User: The site on this nematode amidohydrolase, from Rhabditida, mixes oily and charged side chains across helices and loops. How can a small protein cover the oily groups without cutting the charges off from water or a partner? Here are the sequences.

Target, possibly one domain of the enzyme: MASWCADHLRDTNAWSLEGLPLSVNSDEAAKMFDSAVRQLVSWTDCEQLGGISGTMERMMNAEPEFLMGRVFSLGLDAIGTGKSVRRHPSYKAELDVLLADSANLGTIREQRHAKAVHFFANGWD

Starting minibinder, 66 residues: DEEIVKLLSSFLPDFQKMLRVVVEDAKKENPEDAEELEELFEDLIADLVEFVARTLRRYERRRRRR

Here is the predicted structure of the unmutated complex.
């Protein structure tokens, strides 16, 4: 059932207890991140949260600066929607800002994720 | 080159661990679907590895061209 994608979601402390700490202040953002990942891995939409798109929107509204949320969102755009830096200048701008922000704000783990998404979406630069 | 390989070899296991944590929750909540969920996870990882491999091949070809 897709309802489990909205039940007992990990807050910031729960992510840390898994050994996967997030640089996030909002428990709402951390929970929406958990739900979005659940929807991806199960290939389901949680209607209660408006599908993965609604979940991601709620996540970013709760904490627009949430680094791993931005990494996940931009990664999905590259893999799932076929966006490219050549076709979507605003997408390129978002990737560049993400990379710059990660260098100043993220843990080393998170910086690696930001660099990987940037590299992946831009090809190999 | 070495920096890119280092980046990919450190990023991928961390991302897989995060996905695995969530997949185990899904299998616990949906035991009758556990095998299908495992297959979906394996397919997702395979697609990710293939995208990484394609990106590296493009990078290497472009480095060799003038």
């Amino acid at each position: 059932m897709a309802s489990w994608c909205a039940d007992h979601l990990r807050d910031t402390n729960a992510w840390s207890l898994e050994g996967l700490p997030l640089s996030v202040n909002s428990d709402e953002a951390a929970k929406m991140f958990d739900s979005a990942v659940r929807q991806l891995v199960s290939w389901t939409d949680c209607e209660q949260l408006g599908g993965i798109s609604g979940t991601m929107e709620r996540m970013m509204n709760a904490e627009p600066e949430f680094l791993m949320g931005r990494v996940f969102s931009l990664g999905l755009d590259a893999i799932g929607t076929g966006k490219s830096v050549r076709r979507h200048p605003s997408y390129k701008a978002e990737l560049d800002v993400l990379l710059a922000d990660s260098a100043n704000l993220g843990t080393i783990r998170e910086q690696r994720h930001a660099k990987a998404v940037h590299f992946f979406a831009n090809g190999w630069d | 080159d070495e920096e890119i390989v280092k980046l990919l070899s450190s990023f991928l296991p961390d991302f897989q661990k995060m996905l695995r944590v969530v997949v185990e929750d899904a299998k616990k909540e949906n035991p009758e679907d556990a095998e299908e969920l495992e297959e979906l996870f394996e397919d997702l990882i395979a697609d990710l590895v293939e995208f990484v491999a394609r990106t590296l091949r493009r990078y290497e070809r472009r480095r060799r061209r003038r």

Advisor: That depends on where each side chain lands. The structures are computed, and effects on binding are judged by a model's assessment of the interface rather than by experiment. Each design is compared with the parent sequence, meaning the best one so far. The starting binder has no reliably predicted pose on the target.

User: What does asparagine in place of Asp14, in the binder's first helix, do?

Advisor: The design ranks worse, so aspartate stays. The mutation removes a negative charge while keeping nearly the same shape. That charge may be useful, but neither version docks convincingly, so there are no contacts to explain the result.

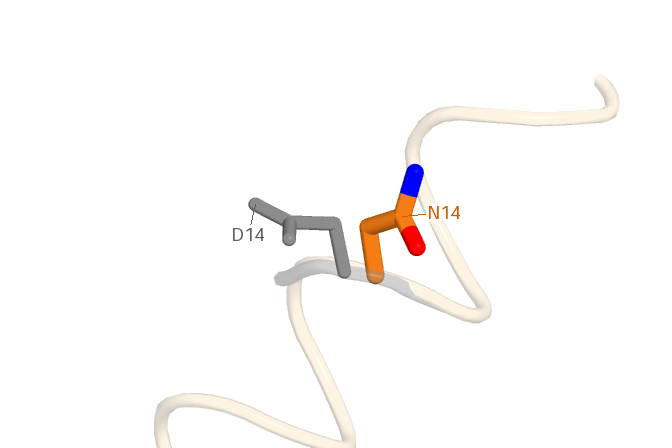
Asparagine in place of binder Asp14, with the old binder laid onto the new pose and no target residue near enough to draw; close-ups show old side chains in gray, new ones in orange and target residues in blue. These views use one predicted model apiece and draw its polar contacts as dashes; the text counts only contacts that most of the models share.

User: And leucine in place of Phe51, in the second helix?

Advisor: It ranks about the same, and phenylalanine is kept. A smaller hydrophobic group replaces the ring, but the placement remains uncertain, so this says little about what the position needs.

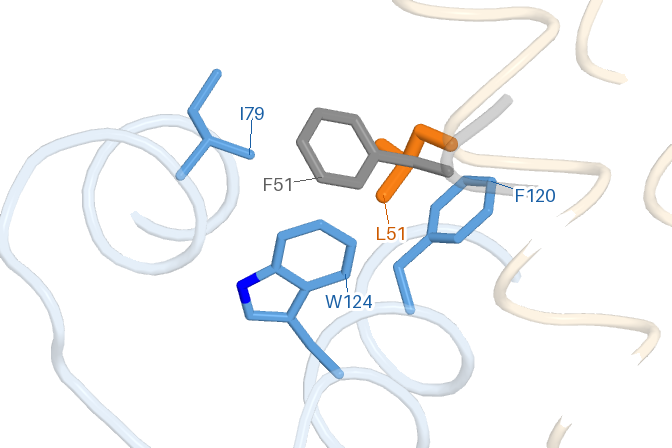
Leucine in place of binder Phe51, with target Ile79, Phe120 and Trp124.

User: What about glutamine in place of Glu36, in the same helix?

Advisor: This design ranks better and becomes the parent sequence. The binder now has a pose from which contacts can be read, although Gln36 makes no consistent contact with the target. Removing a charge from a very acidic stretch might ease repulsion within the binder, but that is conjecture.

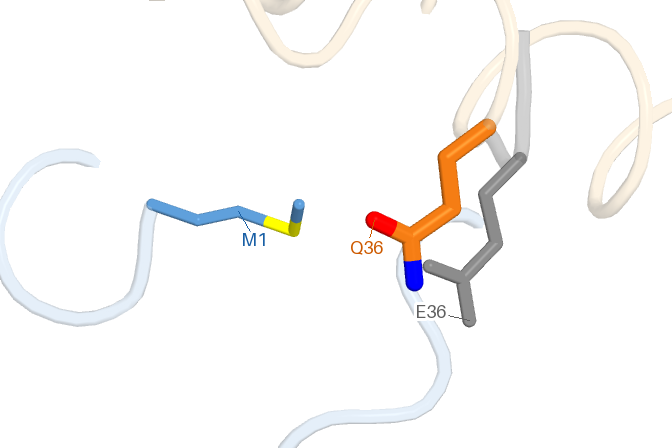
Glutamine in place of binder Glu36, with target Met1.

User: Suppose the first helix takes valine in place of Lys17 and tryptophan in place of Val21.

Advisor: The pair ranks far worse and is dropped. In the parent sequence, Lys17 rests against target Leu20, and Val21 against target Glu18 and Leu20. The variant loses its defined pose. Valine may be too short and too poor a helix former at 17, or tryptophan too bulky at 21; their effects cannot be separated.

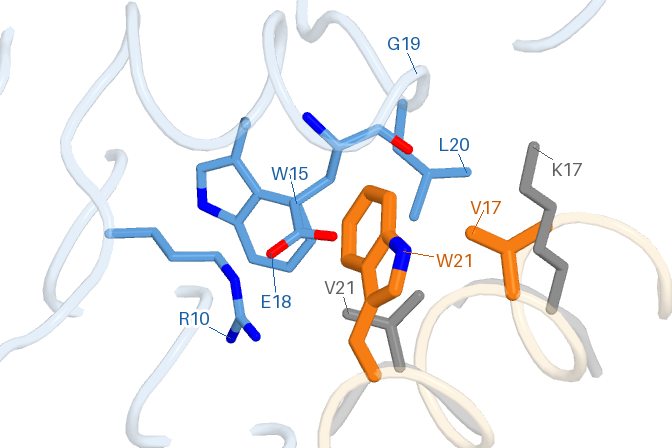
Valine in place of binder Lys17 and tryptophan in place of Val21, with the variant laid onto the earlier pose near target Arg10, Trp15, Glu18, Gly19 and Leu20.

User: How does aspartate in place of Thr55, in the second helix, fare?

Advisor: It underperforms in silico and is not kept. Thr55 lies against target Phe119 and Phe120, whereas with aspartate the binder has no dependable placement. A likely reason is the cost of stripping water from a carboxylate beside rings that offer it no charged partner.

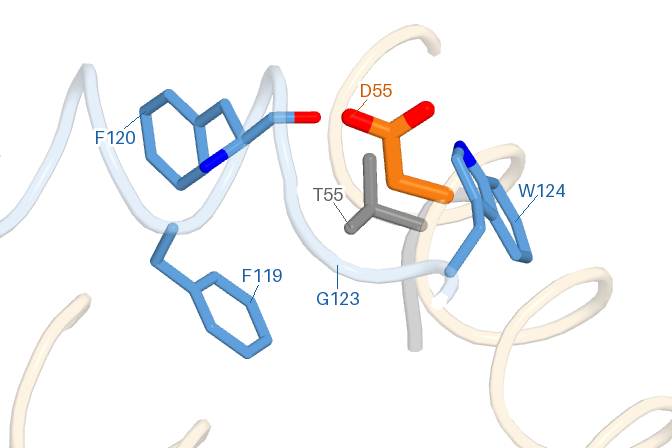
Aspartate in place of binder Thr55, with target Phe119, Phe120, Gly123 and Trp124.

User: What happens with phenylalanine in place of Leu8 and aspartate in place of Lys17?

Advisor: The result is a poorer predicted binder, and neither mutation carries forward. Leu8 meets target Phe120 and Lys17 meets target Leu20 in the parent sequence, but the variant's pose is uncertain. The larger ring could crowd its neighbors, or the short acid could suit leucine less well than lysine's long hydrocarbon stem does.

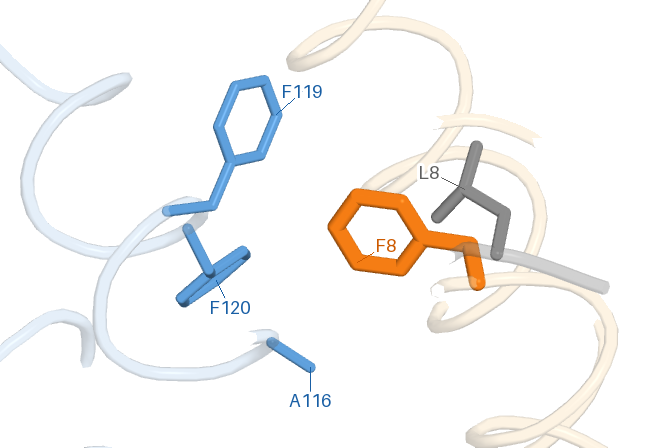
Phenylalanine in place of binder Leu8, with target Ala116, Phe119 and Phe120.

User: And alanine in place of Thr55?

Advisor: The ranking is essentially unchanged, so threonine remains the parent's residue. Alanine still touches target Phe120 but no longer Phe119, and binder Leu40 loses its contact with target Ser42. Taken with the aspartate result, this suggests that position 55 accepts small, uncharged side chains and does not need a hydroxyl.

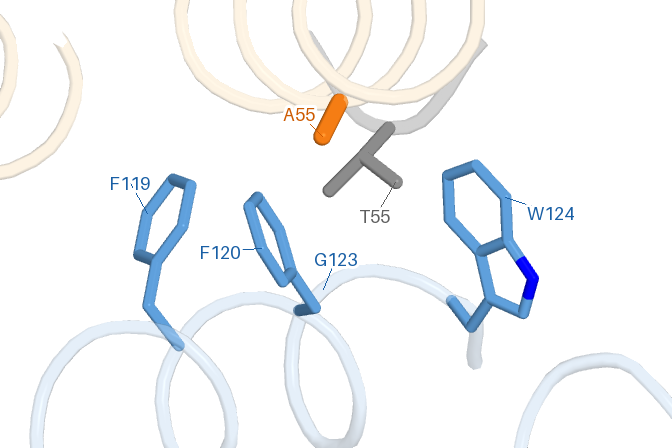
Alanine in place of binder Thr55, with target Phe119, Phe120, Gly123 and Trp124.

User: What does asparagine in place of the binder's Leu40, in the second helix, do?

Advisor: The predicted effect is positive, and Asn40 joins the parent sequence. Leucine simply leans on target Ser42. Asparagine hydrogen-bonds to the backbone of target Val41 and lies against target Trp43. The gain plausibly comes from its amide satisfying a backbone group, which leucine's side chain cannot do.

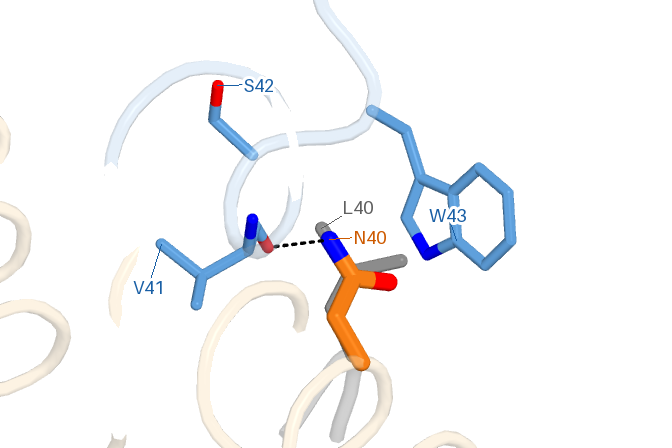
Asparagine in place of binder Leu40, with target Val41, Ser42 and Trp43.

User: What about methionine in place of Leu7, early in the first helix?

Advisor: It ranks level with the parent sequence, and leucine stays. Both side chains touch target Lys115 and Ala116, while methionine trades target Arg112 for Phe119. One hydrophobic chain seems to serve about as well as the other here.

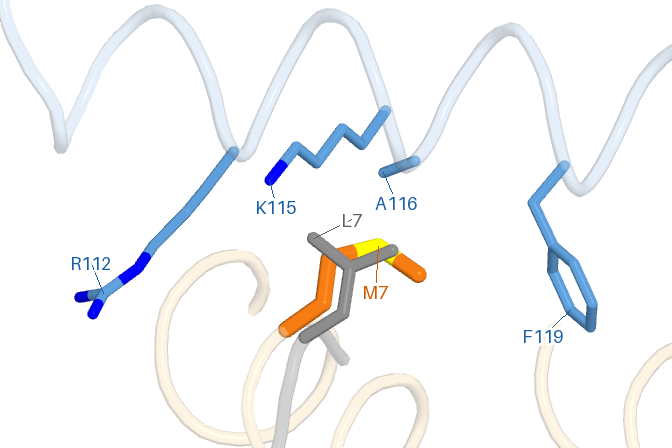
Methionine in place of binder Leu7, with target Arg112, Lys115, Ala116 and Phe119.

User: And tryptophan in place of Arg65, near the binder's C terminus?

Advisor: The predicted effect is neutral, so Arg65 is retained. Neither residue holds a contact with the target, and a large ring presumably adds little without a surface to settle on.

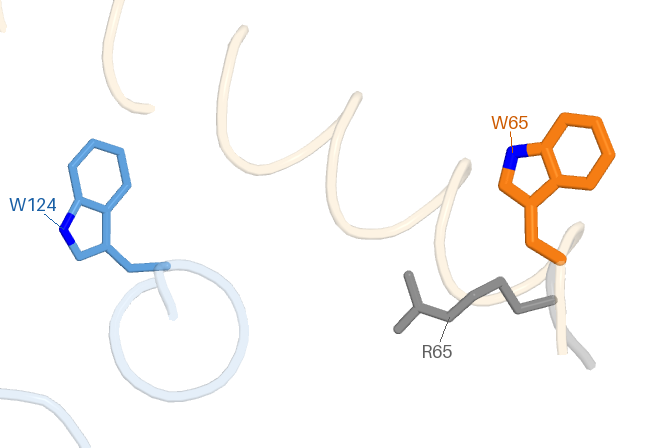
Tryptophan in place of binder Arg65, with target Trp124.

User: How about alanine in place of Thr55 together with tryptophan in place of Arg62?

Advisor: This design outperforms the parent sequence in silico, and both mutations are kept. Arg62 only grazes target Asn122, Gly123 and Asp125, whereas Trp62 packs against target Trp124. Binder Tyr59 now reaches Trp124 too, and binder Phe51 gains target Ala78. Ala55 again keeps target Phe120 and gives up Phe119. Since alanine alone makes little difference in an earlier parent sequence, the new aromatic packing is the likelier cause.

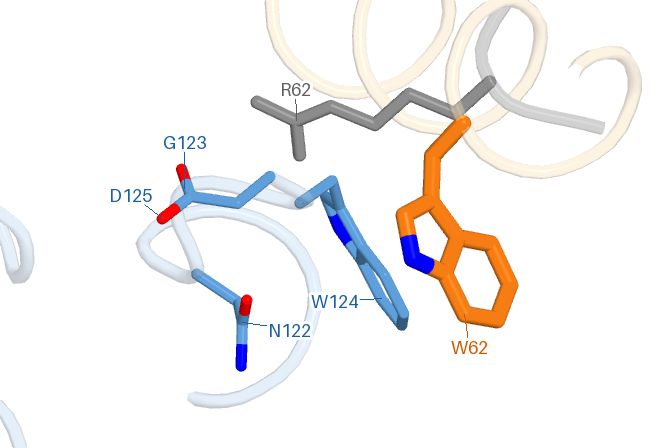
Tryptophan in place of binder Arg62, with target Asn122, Gly123, Trp124 and Asp125.

User: What comes of leucine in place of Ala26, late in the first helix?

Advisor: It ranks higher and is carried forward. Alanine touches only target Trp4; leucine also reaches target Arg38, probably covering more nonpolar surface. Binder Glu29 gains a salt bridge to that arginine, and Ala55 gains target Phe119.

There are apparent costs. Binder Asp25 comes close to the like-charged target Asp34, and binder Leu7, Leu8 and Met18 lose target Ala116, Phe120 and Val37, respectively. The benefit may therefore reflect a resettling of the whole interface.

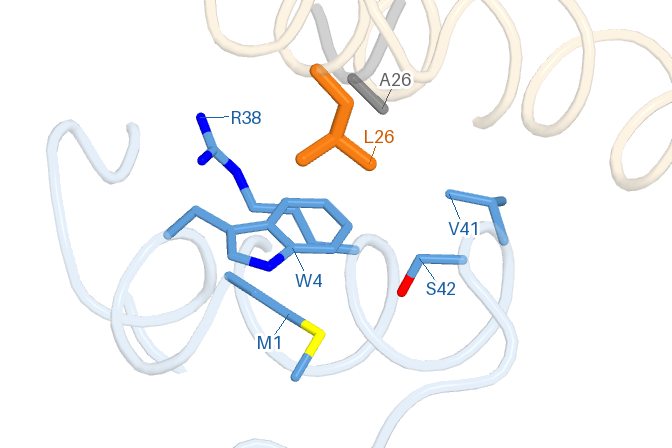
Leucine in place of binder Ala26, with target Trp4, Arg38, Val41 and Ser42.

User: And arginine in place of Lys17 with threonine in place of Asp43?

Advisor: Together they give a better predicted binder, the new parent sequence. Arg17 keeps lysine's contact with target Leu20 and adds a hydrogen bond to the backbone of target Gly19. Thr43 rests on target Trp43, where aspartate has no lasting contact. Either gain could outweigh what is lost, namely binder Met18 against target Trp15 and binder Ala55 against target Phe119, so neither mutation gets sole credit.

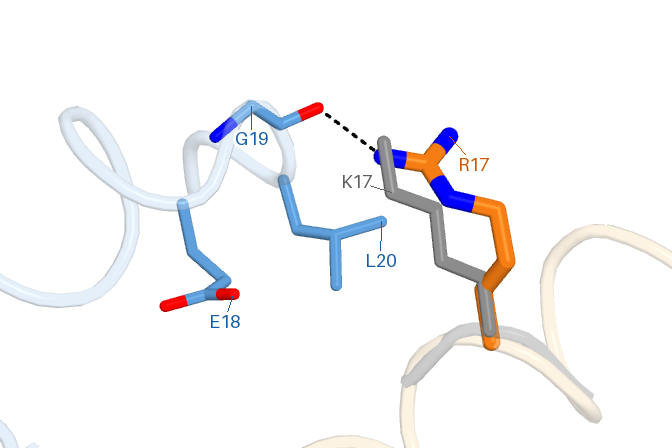
Arginine in place of binder Lys17, with target Glu18, Gly19 and Leu20.

User: What does isoleucine in place of Lys27, in the first helix, do?

Advisor: The design ranks neither higher nor lower to any real degree, and lysine stays. Neither side chain engages the target, so the added hydrophobic surface seems to go unused.

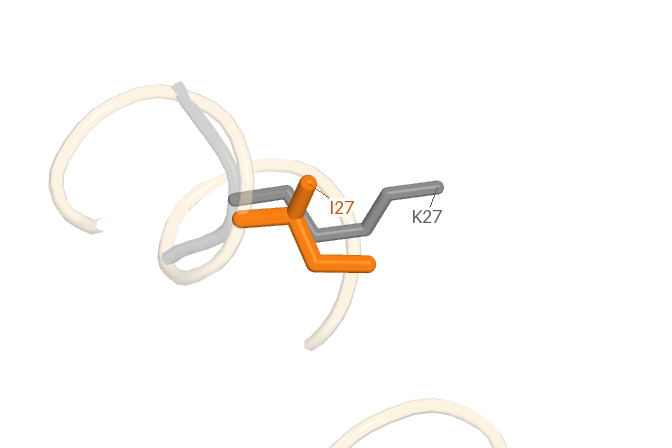
Isoleucine in place of binder Lys27, with no target residue near enough to draw.

User: And isoleucine in place of Tyr59, in the second helix?

Advisor: The predicted effect is strongly negative, so tyrosine is kept. Tyr59 spans target Phe119 and Trp124, but isoleucine reaches only Phe119. Binder Trp62 also loses Trp124, and binder Phe51 loses target Ala78. Farther off, the salt bridge to target Arg38 passes from binder Glu29 to Asp25, and binder Leu37 picks up target Ser42. The tyrosine ring appears to hold an aromatic cluster together in a way that a shorter, branched chain cannot.

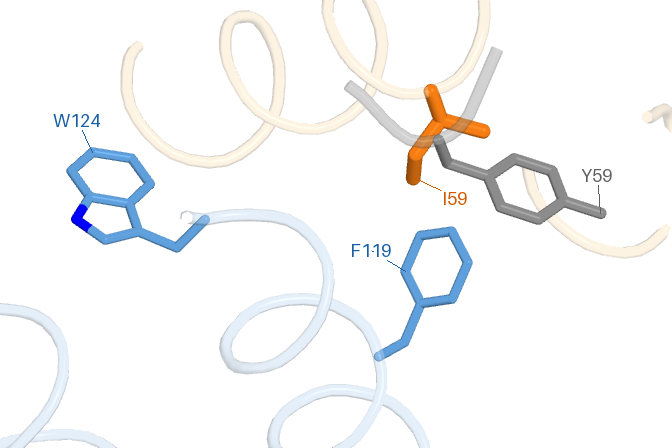
Isoleucine in place of binder Tyr59, with target Phe119 and Trp124.

User: What about glutamine in place of Arg20, in the first helix?

Advisor: It ranks much the same and is not adopted. Neither residue has a stable target contact. Binder Val22 gains target Trp15, and binder Arg58 forms a salt bridge with target Asp125, yet these bring no clear predicted benefit.

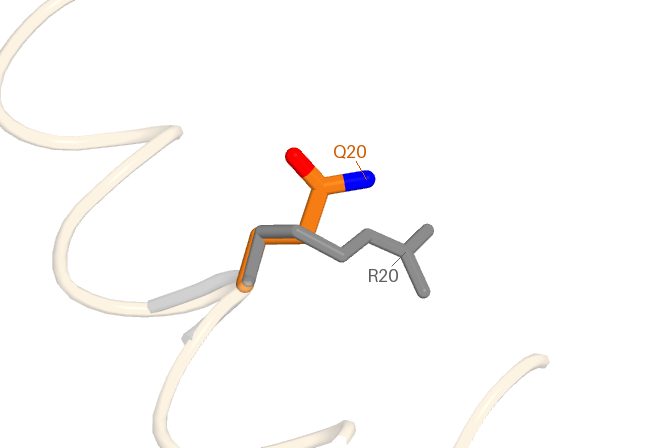
Glutamine in place of binder Arg20, with no target residue near enough to draw.

User: And threonine in place of Ala53, in the second helix?

Advisor: The predicted effect is negligible, and alanine stays. Both residues remain clear of the target, which probably explains why the added bulk and hydroxyl matter so little.

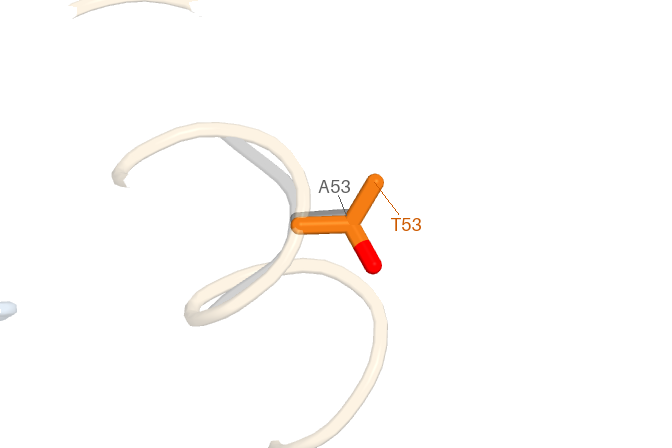
Threonine in place of binder Ala53, with no target residue near enough to draw.

User: Which design is best overall?

Advisor: It is the one carrying Arg17, Leu26, Gln36, Asn40, Thr43, Ala55 and Trp62. It ranks far better than the start, and its interface is predicted with confidence.

Its sequence is: DEEIVKLLSSFLPDFQRMLRVVVEDLKKENPEDAEQLEENFETLIADLVEFVARALRRYERWRRRR

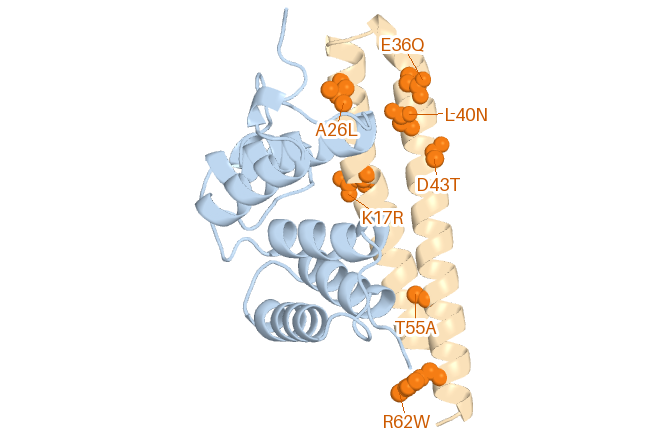
The whole final complex, with the target in pale blue, the binder in pale orange and the side chains that differ from the start as orange spheres.

User: What does this target want from a binder?

Advisor: The predictions favor a hydrophobic face with well-placed polar partners. On the second helix, that means aromatic rings at 59 and 62 against target Trp124, and a small, uncharged residue at 55 beside target Phe120, which binder Phe51 and Val52 also cover.

Along the first helix, binder Ile4 and Leu8 meet target Phe119, Phe11 and Phe15 meet target His113, and Met18 meets target Leu20, Phe33 and Met68. Binder Leu19 and Val23, along with Leu44 from the second helix, cover target Val41. These positions are modelled contacts, mostly untested individually. Position 7 takes leucine or methionine, and 26 favors leucine over alanine.

Among polar groups, the predictions favor an amide at 40 for the backbone of target Val41 and, as a pair, arginine at 17 and threonine at 43. Binder Asp14, Asp25 and Glu29 form salt bridges with target Arg109, Arg10 and Arg38, respectively, though Asp25 remains near target Asp34.

The changes to avoid are aspartate at 55, isoleucine at 59, asparagine at 14, and the pairs Val17 with Trp21 and Phe8 with Asp17. The substitutions at 20, 27, 53 and 65, away from the interface, offer no predicted gain, although the preference for glutamine at 36 shows that a residue can matter without a steady contact.